Mutating a nanobody against a Sinorhizobium peptidase A2 protein

The target is a peptidase A2 domain-containing protein from Sinorhizobium: MSKEILMPKTLTLTRESDRDTIYIPIHVFDVGYTKSGELAAELDTGNDHTCIRQNVFDAIGLVADGRMIQVNGVTGGAAGRTARISIGIETANGHKIKISNHEVVVLPTMTCNVLFGRDMLEFFDVAITRGGTTVLTFD

The starting nanobody, numbered sequentially along its chain, is: QVQLQESGGGLVQPGGSLRLSCAASGSVSSINAMGWYRQPPGKQREWVATINNKGTINYADSVKGRFAISRDNAKNTVYLQMNDLKPEDTAVYYCNALLKKGESWGQGTQVTVSS

Folding the sequences together gives this model.
Amino acid sequence: MSKEILMPKTLTLTRESDRDTIYIPIHVFDVGYTKSGELAAELDTGNDHTCIRQNVFDAIGLVADGRMIQVNGVTGGAAGRTARISIGIETANGHKIKISNHEVVVLPTMTCNVLFGRDMLEFFDVAITRGGTTVLTFD
Amino acid sequence: QVQLQESGGGLVQPGGSLRLSCAASGSVSSINAMGWYRQPPGKQREWVATINNKGTINYADSVKGRFAISRDNAKNTVYLQMNDLKPEDTAVYYCNALLKKGESWGQGTQVTVSS
């Protein structure tokens, strides 16, 4: 049996305090990868949906045309409209991870640009270590 | 941090024109896009126009053909040329900057279209 030892595709993130927000550098694309923007996403395992503020869509020229949905979190729920987008994440070694045609919820107001919810755990493992280190691991 | 200062609002008759300006200062290299939003009396804030750092421009349908957004990179300033103004364009106009991790808003400038 031929075995190649594959190096894991990882992204290591640091923050000053364990209480600081975990930010993931991302690219937001339309589903066809013809329009894009560079942003940071906040990781929030307390939310079940990935959410994006409407003005990110305005800046890229995307339109949310899906169904209305209620998103619940610590501060209560908000109503948004679903959309399909693609998300790019670059690892430390320059691998480009593509999450294509992913359903997100577009909200008129949010405190951050992009909120990664538990739906994103389908695509990467997360290891949060005290002392400010977070490692994402991709297939 | 990015600070935004709007100017150019005022009172104008229907069919008239105004040019709004939004000067950005601070960490201006962090700006991914700048845009204009407006809040008509008694209504929610609504999107008007956006120009991003690649030069892509998008407009709301209600202003297409009447409004033009532009940018002067040397002055870190975005403009909104508003032509053929109508009473329904009456609103406080806000400048917005989309940043990598968040956004910044100006304080707003009043535009009133009335005979």
């Amino acid at each position: 049996m031929s075995k190649e030892i594959l190096m894991p595709k990882t992204l290591t993130l640091t923050r000053e305090s364990d209480r600081d927000t975990i930010y993931i550098p991302i690219h937001v694309f339309d589903v066809g990868y013809t329009k894009s923007g560079e942003l940071a996403a906040e990781l929030d395992t307390g939310n079940d949906h990935t959410c994006i503020r409407q003005n990110v869509f305005d800046a890229i020229g995307l339109v949310a045309d899906g169904r209305m949905i209620q998103v619940n979190g610590v501060t209560g729920g908000a109503a948004g409209r679903t959309a399909r987008i693609s998300i790019g994440i670059e690892t430390a070694n320059g691998h480009k991870i593509k999450i294509s045609n992913h359903e997100v919820v577009v909200l008129p107001t949010m405190t951050c640009n992009v909120l990664f919810g538990r739906d994103m755990l389908e695509f990467f493992d997360v290891a949060i270590t005290r002392g400010g280190t977070t490692v994402l691991t991709f297939d | 941090q990015v600070q935004l200062q709007e100017s150019g609002g005022g009172l104008v008759q229907p069919g008239g024109s105004l040019r709004l300006s939004c000067a950005a200062s601070g960490s201006v290299s962090s700006i991914n896009a700048m845009g204009w939003y407006r809040q008509p009396p008694g209504k929610q804030r609504e999107w008007v126009a956006t120009i991003n750092n690649k030069g892509t421009i998008n407009y709301a349908d209600s202003v297409k053909g009447r409004f033009a957004i532009s940018r002067d990179n040397a002055k870190n300033t975005v403009y909104l040329q508003m032509n053929d103004l109508k009473p329904e364009d009456t609103a406080v106009y806000y400048c917005n900057a989309l940043l990598k991790k968040g956004e910044s808003w100006g304080q707003g400038t009043q535009v009133t279209v009335s005979s």

All structures and binding outcomes here are predicted, and none is measured.

The first mutant, S30R/K101R, scores below the starting design. Binder position 30, in CDR1, makes no lasting contact with either side chain, and in CDR3 arginine 101 rests on target Y23 as the lysine does. The contacts don't explain the drop. The start remains the running best, and mutations carry forward only when a mutant outscores it.

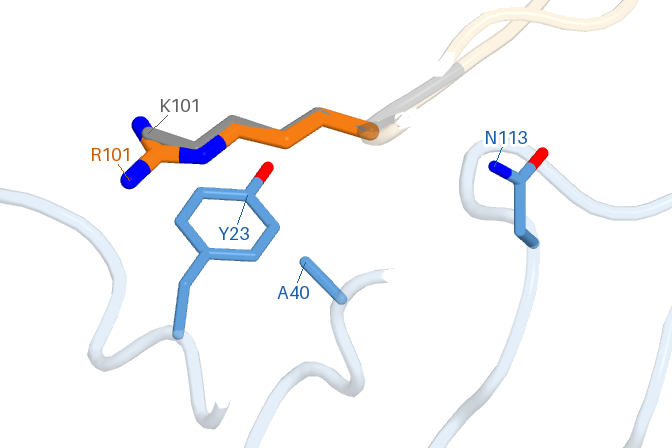
K101R near target Y23, A40 and N113, with the old side chain gray, the new one orange and target residues blue. In every panel, a dashed line is a polar contact in that particular model; some don't hold up in repeat predictions, and the text doesn't count them.

With N32G/N52Q/G102P, computed binding goes down sharply. Binder N32 and N52 normally hydrogen-bond to the backbone of target E38 and A59, while G102 grazes target R53 and N113. The mutant cannot be placed reliably, so the effects of replacing the asparagines and of stiffening CDR3 with proline can't be separated.

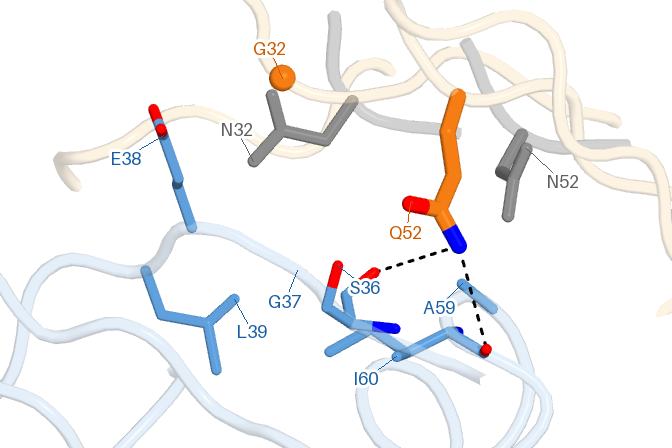
N52Q and N32G near target E38, L39 and A59.

L98R is predicted to be very damaging. The binder's leucine sits against target L39 and V56, and the arginine version has no dependable pose. A long, charged side chain probably fits this hydrophobic patch badly.

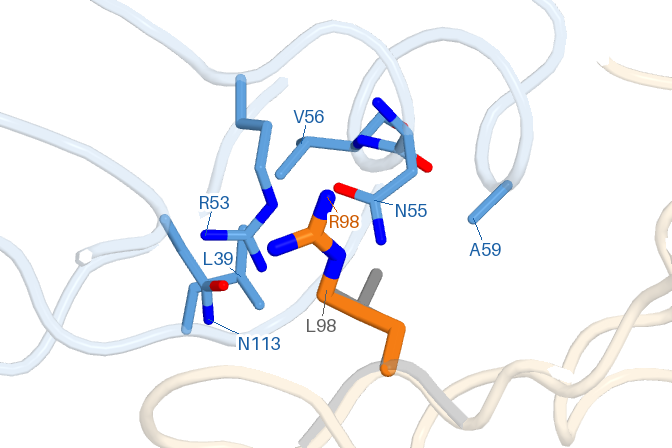
L98R laid onto the earlier pose, near target L39 and V56.

K101V/E103W is a much poorer predicted binder, with no clear placement. Binder K101 normally lies on target Y23, while E103 forms a salt bridge with target R53 and a hydrogen bond with target N55. Tryptophan cannot replace that charge pairing, though the valine may also contribute to the loss.

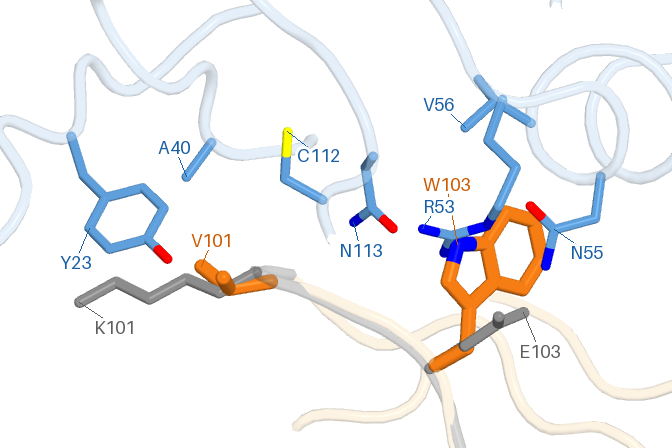
E103W and K101V laid onto the earlier pose, near target Y23, R53 and N55.

E103Y alone scores far below the running best. It too lacks a trustworthy pose, so replacing this one glutamate is enough to upset the prediction. Target R53 and N55 seem to favor a carboxylate over an aromatic ring.

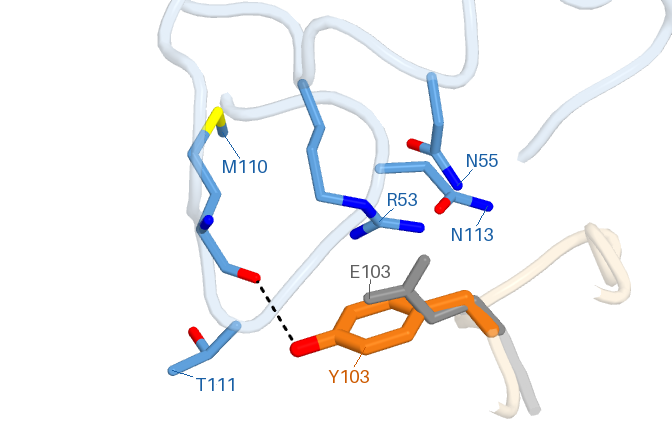
E103Y near target R53 and N55.

For N58L/L99I, the modelled interaction gets much weaker. Binder N58, in CDR2, brushes the target from D58 to G61, whereas leucine brushes only D58. Isoleucine 99 keeps the backbone hydrogen bond to target N113, and binder K100 even gains a salt bridge with target E38. These changes don't account for so large a loss.

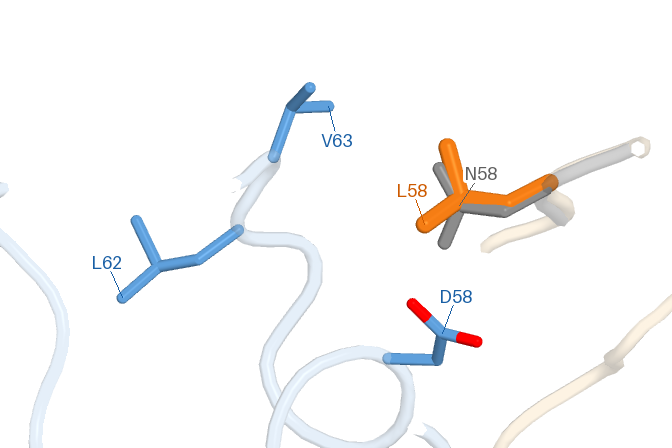
N58L near target D58, L62 and V63, with the old binder laid onto the new pose.

G102M sends computed binding far down. Like the glycine, methionine only skims target R53 and N113, so the contacts offer no explanation. A long nonpolar side chain may sit poorly at this point in CDR3.

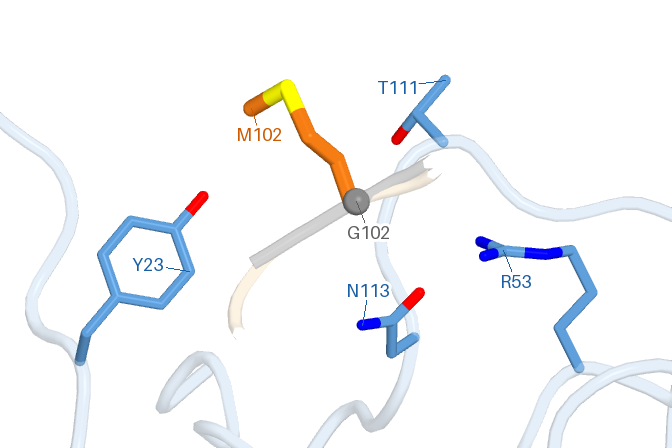
G102M near target Y23, R53 and N113.

K54T/L99F is a poorer predicted binder. Shortening binder K54 removes its hydrogen bond to target S36. Phenylalanine 99 keeps the backbone bond to target N113, but its ring finds no partner. Nearby, binder L98 leaves target L39 and binder K100 settles against target E38. Either mutation could be responsible.

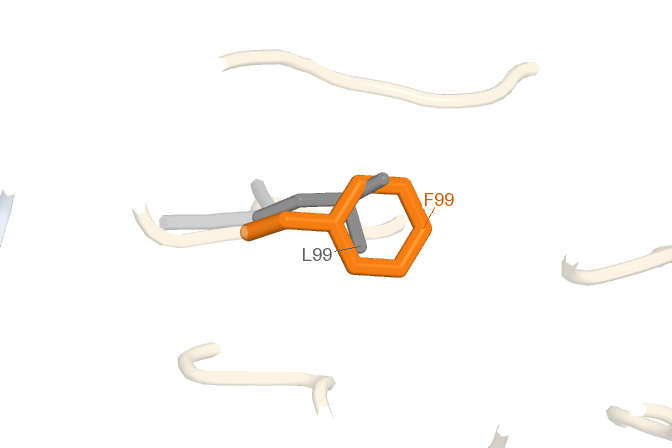
L99F, with no target residue close enough to draw.

T50V is predicted to be damaging. Both side chains at this CDR2 position touch D58 and A59 on the target's helix. Valine has nearly the shape of threonine, so the hydroxyl may be useful beside the charged aspartate, although no lost contact shows this.

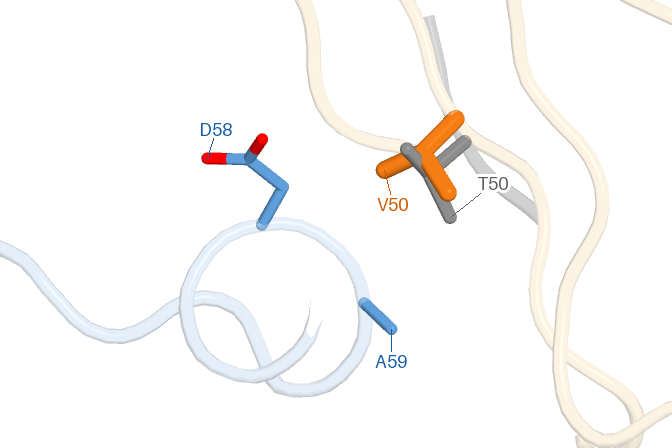
T50V near target D58 and A59.

N52I scores below the running best. A hydrogen bond to the backbone of target A59 gives way to nonpolar contact with the same residue. Binder T50 also loses touch with target D58, and binder K54 loses its bond to target S36. The new packing apparently doesn't repay these losses.

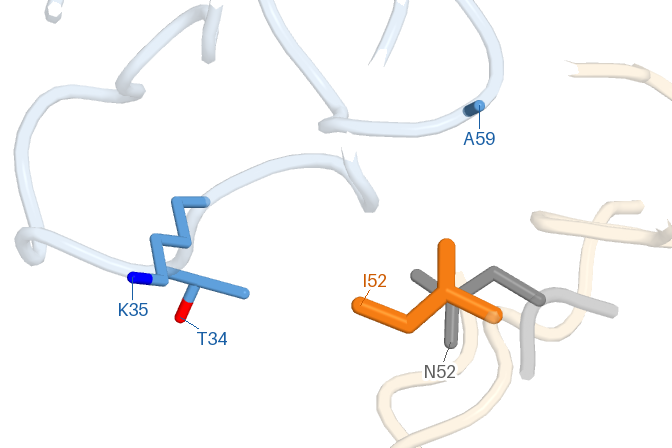
N52I near target T34, K35 and A59.

With N52W/N96R/L98Y, the modelled interaction gets far weaker. The binder shifts, with W52 against target G37, E38, L39 and I60, and Y98 against target V56 and A59. Binder Y37 loses its hydrogen bond to target D58, and T50 leaves the target helix. Where binder N96 hydrogen-bonds to target N55, arginine merely touches it and brings a positive charge close to target R53. Repulsion and added bulk are both plausible causes.

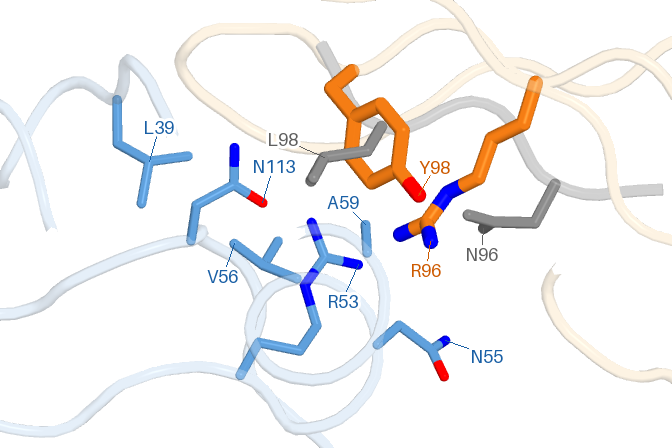
L98Y and N96R near target R53, N55, V56 and A59.

L98D/L99G is predicted to be severely damaging, and no reliable complex emerges. Aspartate would put a charge against target L39 and V56, a likely mismatch given the L98R result. Binder position 99 bonds to target N113 through its backbone, which glycine could still do.

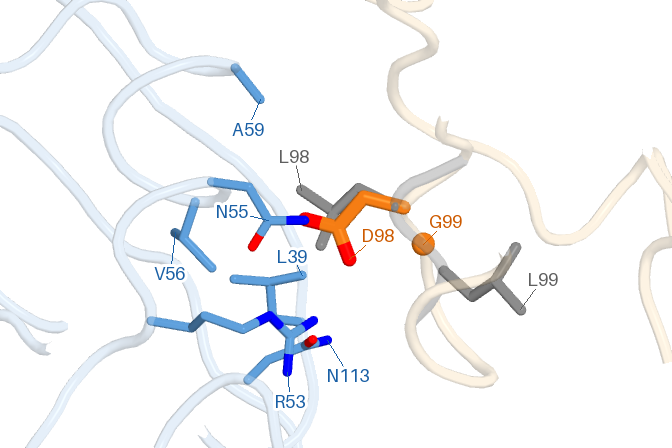
L98D and L99G laid onto the earlier pose, near target L39, V56 and N113.

N52G/K101R/E103K scores far below the running best, with no settled pose. Glycine removes the side chain that bonds to target A59, and lysine 103 would face target R53 with a like charge. The charge reversal is a natural suspect, but it isn't tested alone.

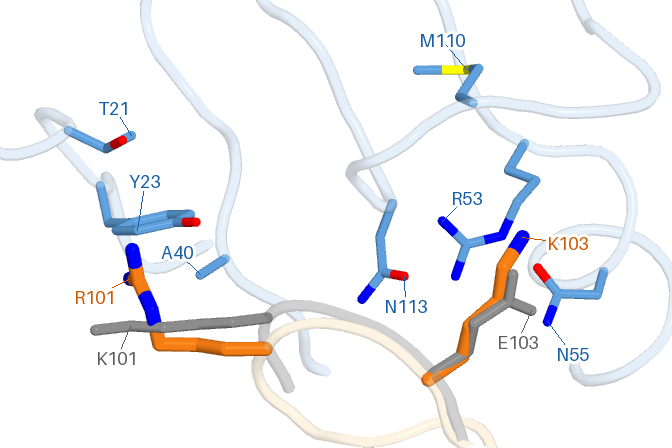
E103K and K101R laid onto the earlier pose, near target Y23, R53 and N55.

For N32A/E103S, computed binding goes down steeply. Alanine gives up the hydrogen bond to the backbone of target E38. Serine hydrogen-bonds to target R53, but the salt bridge and the bond to target N55 are gone, as is the bond from binder K54 to target S36. These polar losses probably add up.

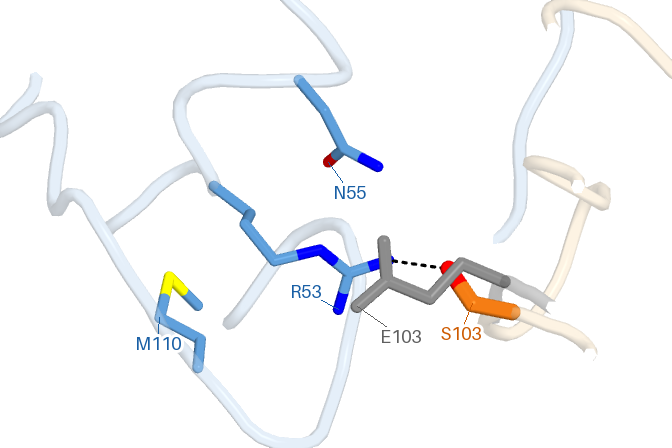
E103S near target R53, N55 and M110.

T50D/L98I is a far poorer predicted binder, and its placement is uncertain. Aspartate at binder position 50 would sit beside target D58, where two negative charges could repel. Isoleucine keeps position 98 hydrophobic but changes its shape, and this pair cannot tell us its share of the loss.

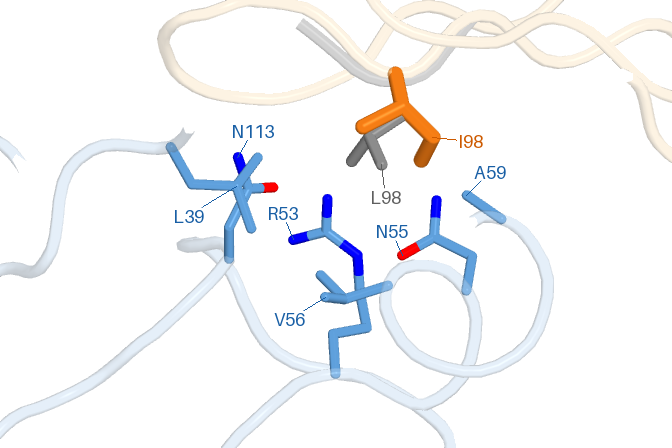
L98I laid onto the earlier pose, near target L39, N55 and V56.

N32F/G102D scores above the starting design and becomes the running best. Phenylalanine trades the hydrogen bond to the backbone of target E38 for contact with target L39, while aspartate 102 only grazes target R53 and N113. Binder K54, L98 and K100 gain contacts with target S36, N55 and E38 respectively, though binder Y37, W47 and T50 lose theirs with target D58. Covering a hydrophobic residue may help, as may a negative charge near an arginine, but neither effect is isolated. Both mutations carry forward.

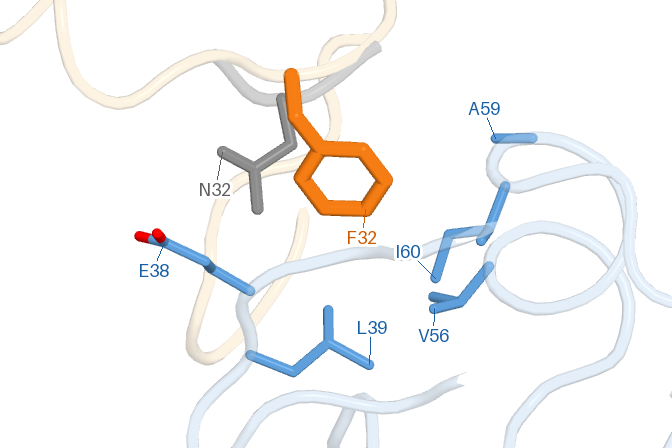
N32F near target E38, L39 and I60.

With L98I/L99G/K100Y, the modelled interaction gets stronger, and all three join the running best. Tyrosine 100 gives up the lysine's salt bridge with target E38 and lies across target P25, L39 and A40, keeping the backbone bonds to target A40 and N113. Isoleucine 98 touches target N55 and V56 as the leucine does, and glycine 99 still bonds to target N113. Binder F32 now also reaches target G37 and I60, and binder W47 returns to target D58.

Broader nonpolar contact is a plausible reason, though no single mutation can take the credit. L98I and L99G both appear in earlier losing mutants, which suggests that the aspartates accompanying them, or the different background, matter there.

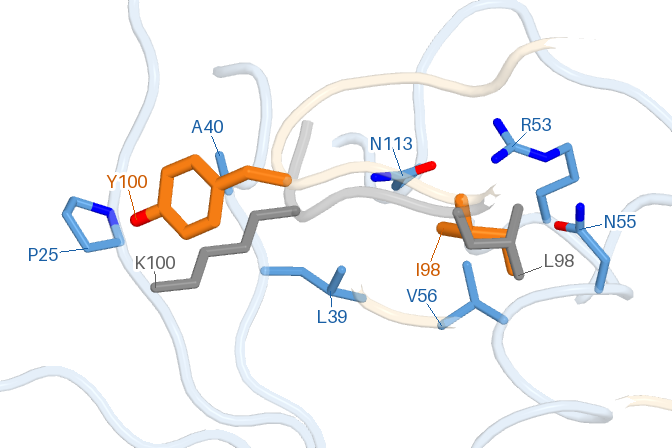
K100Y and L98I near target P25, L39, A40, N55 and V56.

N52T is predicted to be advantageous, and it is kept. Threonine rests against target A59 instead of bonding to its backbone, and binder N58 takes over that hydrogen bond. Binder K54 loses its bond to target S36. N52I makes a similar trade without the replacement bond, so the smaller threonine may let CDR2 settle more favorably, although the two are tested in different backgrounds.

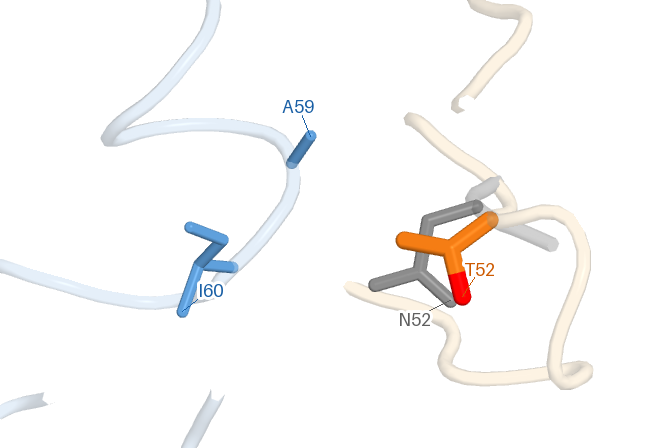
N52T near target A59 and I60.

The best design overall is N32F/N52T/L98I/L99G/K100Y/G102D, which scores far above the start and has a confidently predicted interface: QVQLQESGGGLVQPGGSLRLSCAASGSVSSIFAMGWYRQPPGKQREWVATITNKGTINYADSVKGRFAISRDNAKNTVYLQMNDLKPEDTAVYYCNAIGYKDESWGQGTQVTVSS

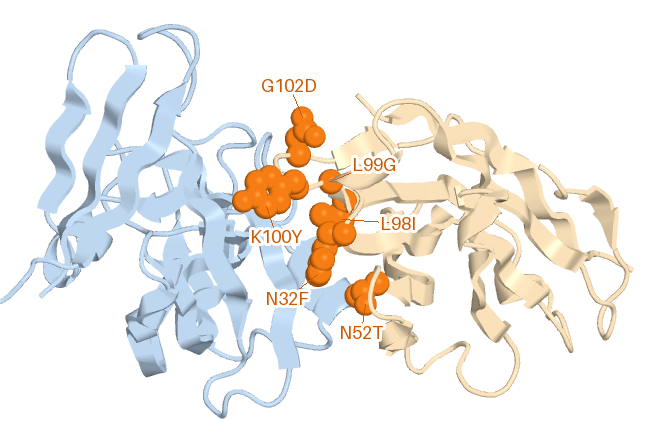
The final complex, with the target pale blue, the binder pale orange and side chains that differ from the start as orange spheres.

The predictions favor a binder that covers the target's nonpolar surface around L39 while keeping its polar anchors. Aromatic rings at binder positions 32 and 100 supply that cover, although each arrives with other mutations. Binder E103 pairs with target R53 and joins N96 in bonding to target N55, and position 98 suits leucine or isoleucine. Binder positions 99 to 101 hold target A40 and N113 through their backbone, so glycine can serve at 99, while the K101 side chain lies on target Y23.

Along the target helix, the predictions favor threonines at binder positions 50 and 52 against target A59, with binder N58 bonding to its backbone. Framework residues Y37 and W47 meet target D58, and nearby binder K54 ends up paired with target E38. The mutants argue against replacing E103, putting a charge at 98 or using methionine at 102, and less strongly against valine at 50 or isoleucine at 52. Like charges facing target R53 or D58 also look unfavorable, though that evidence comes only from combined mutations.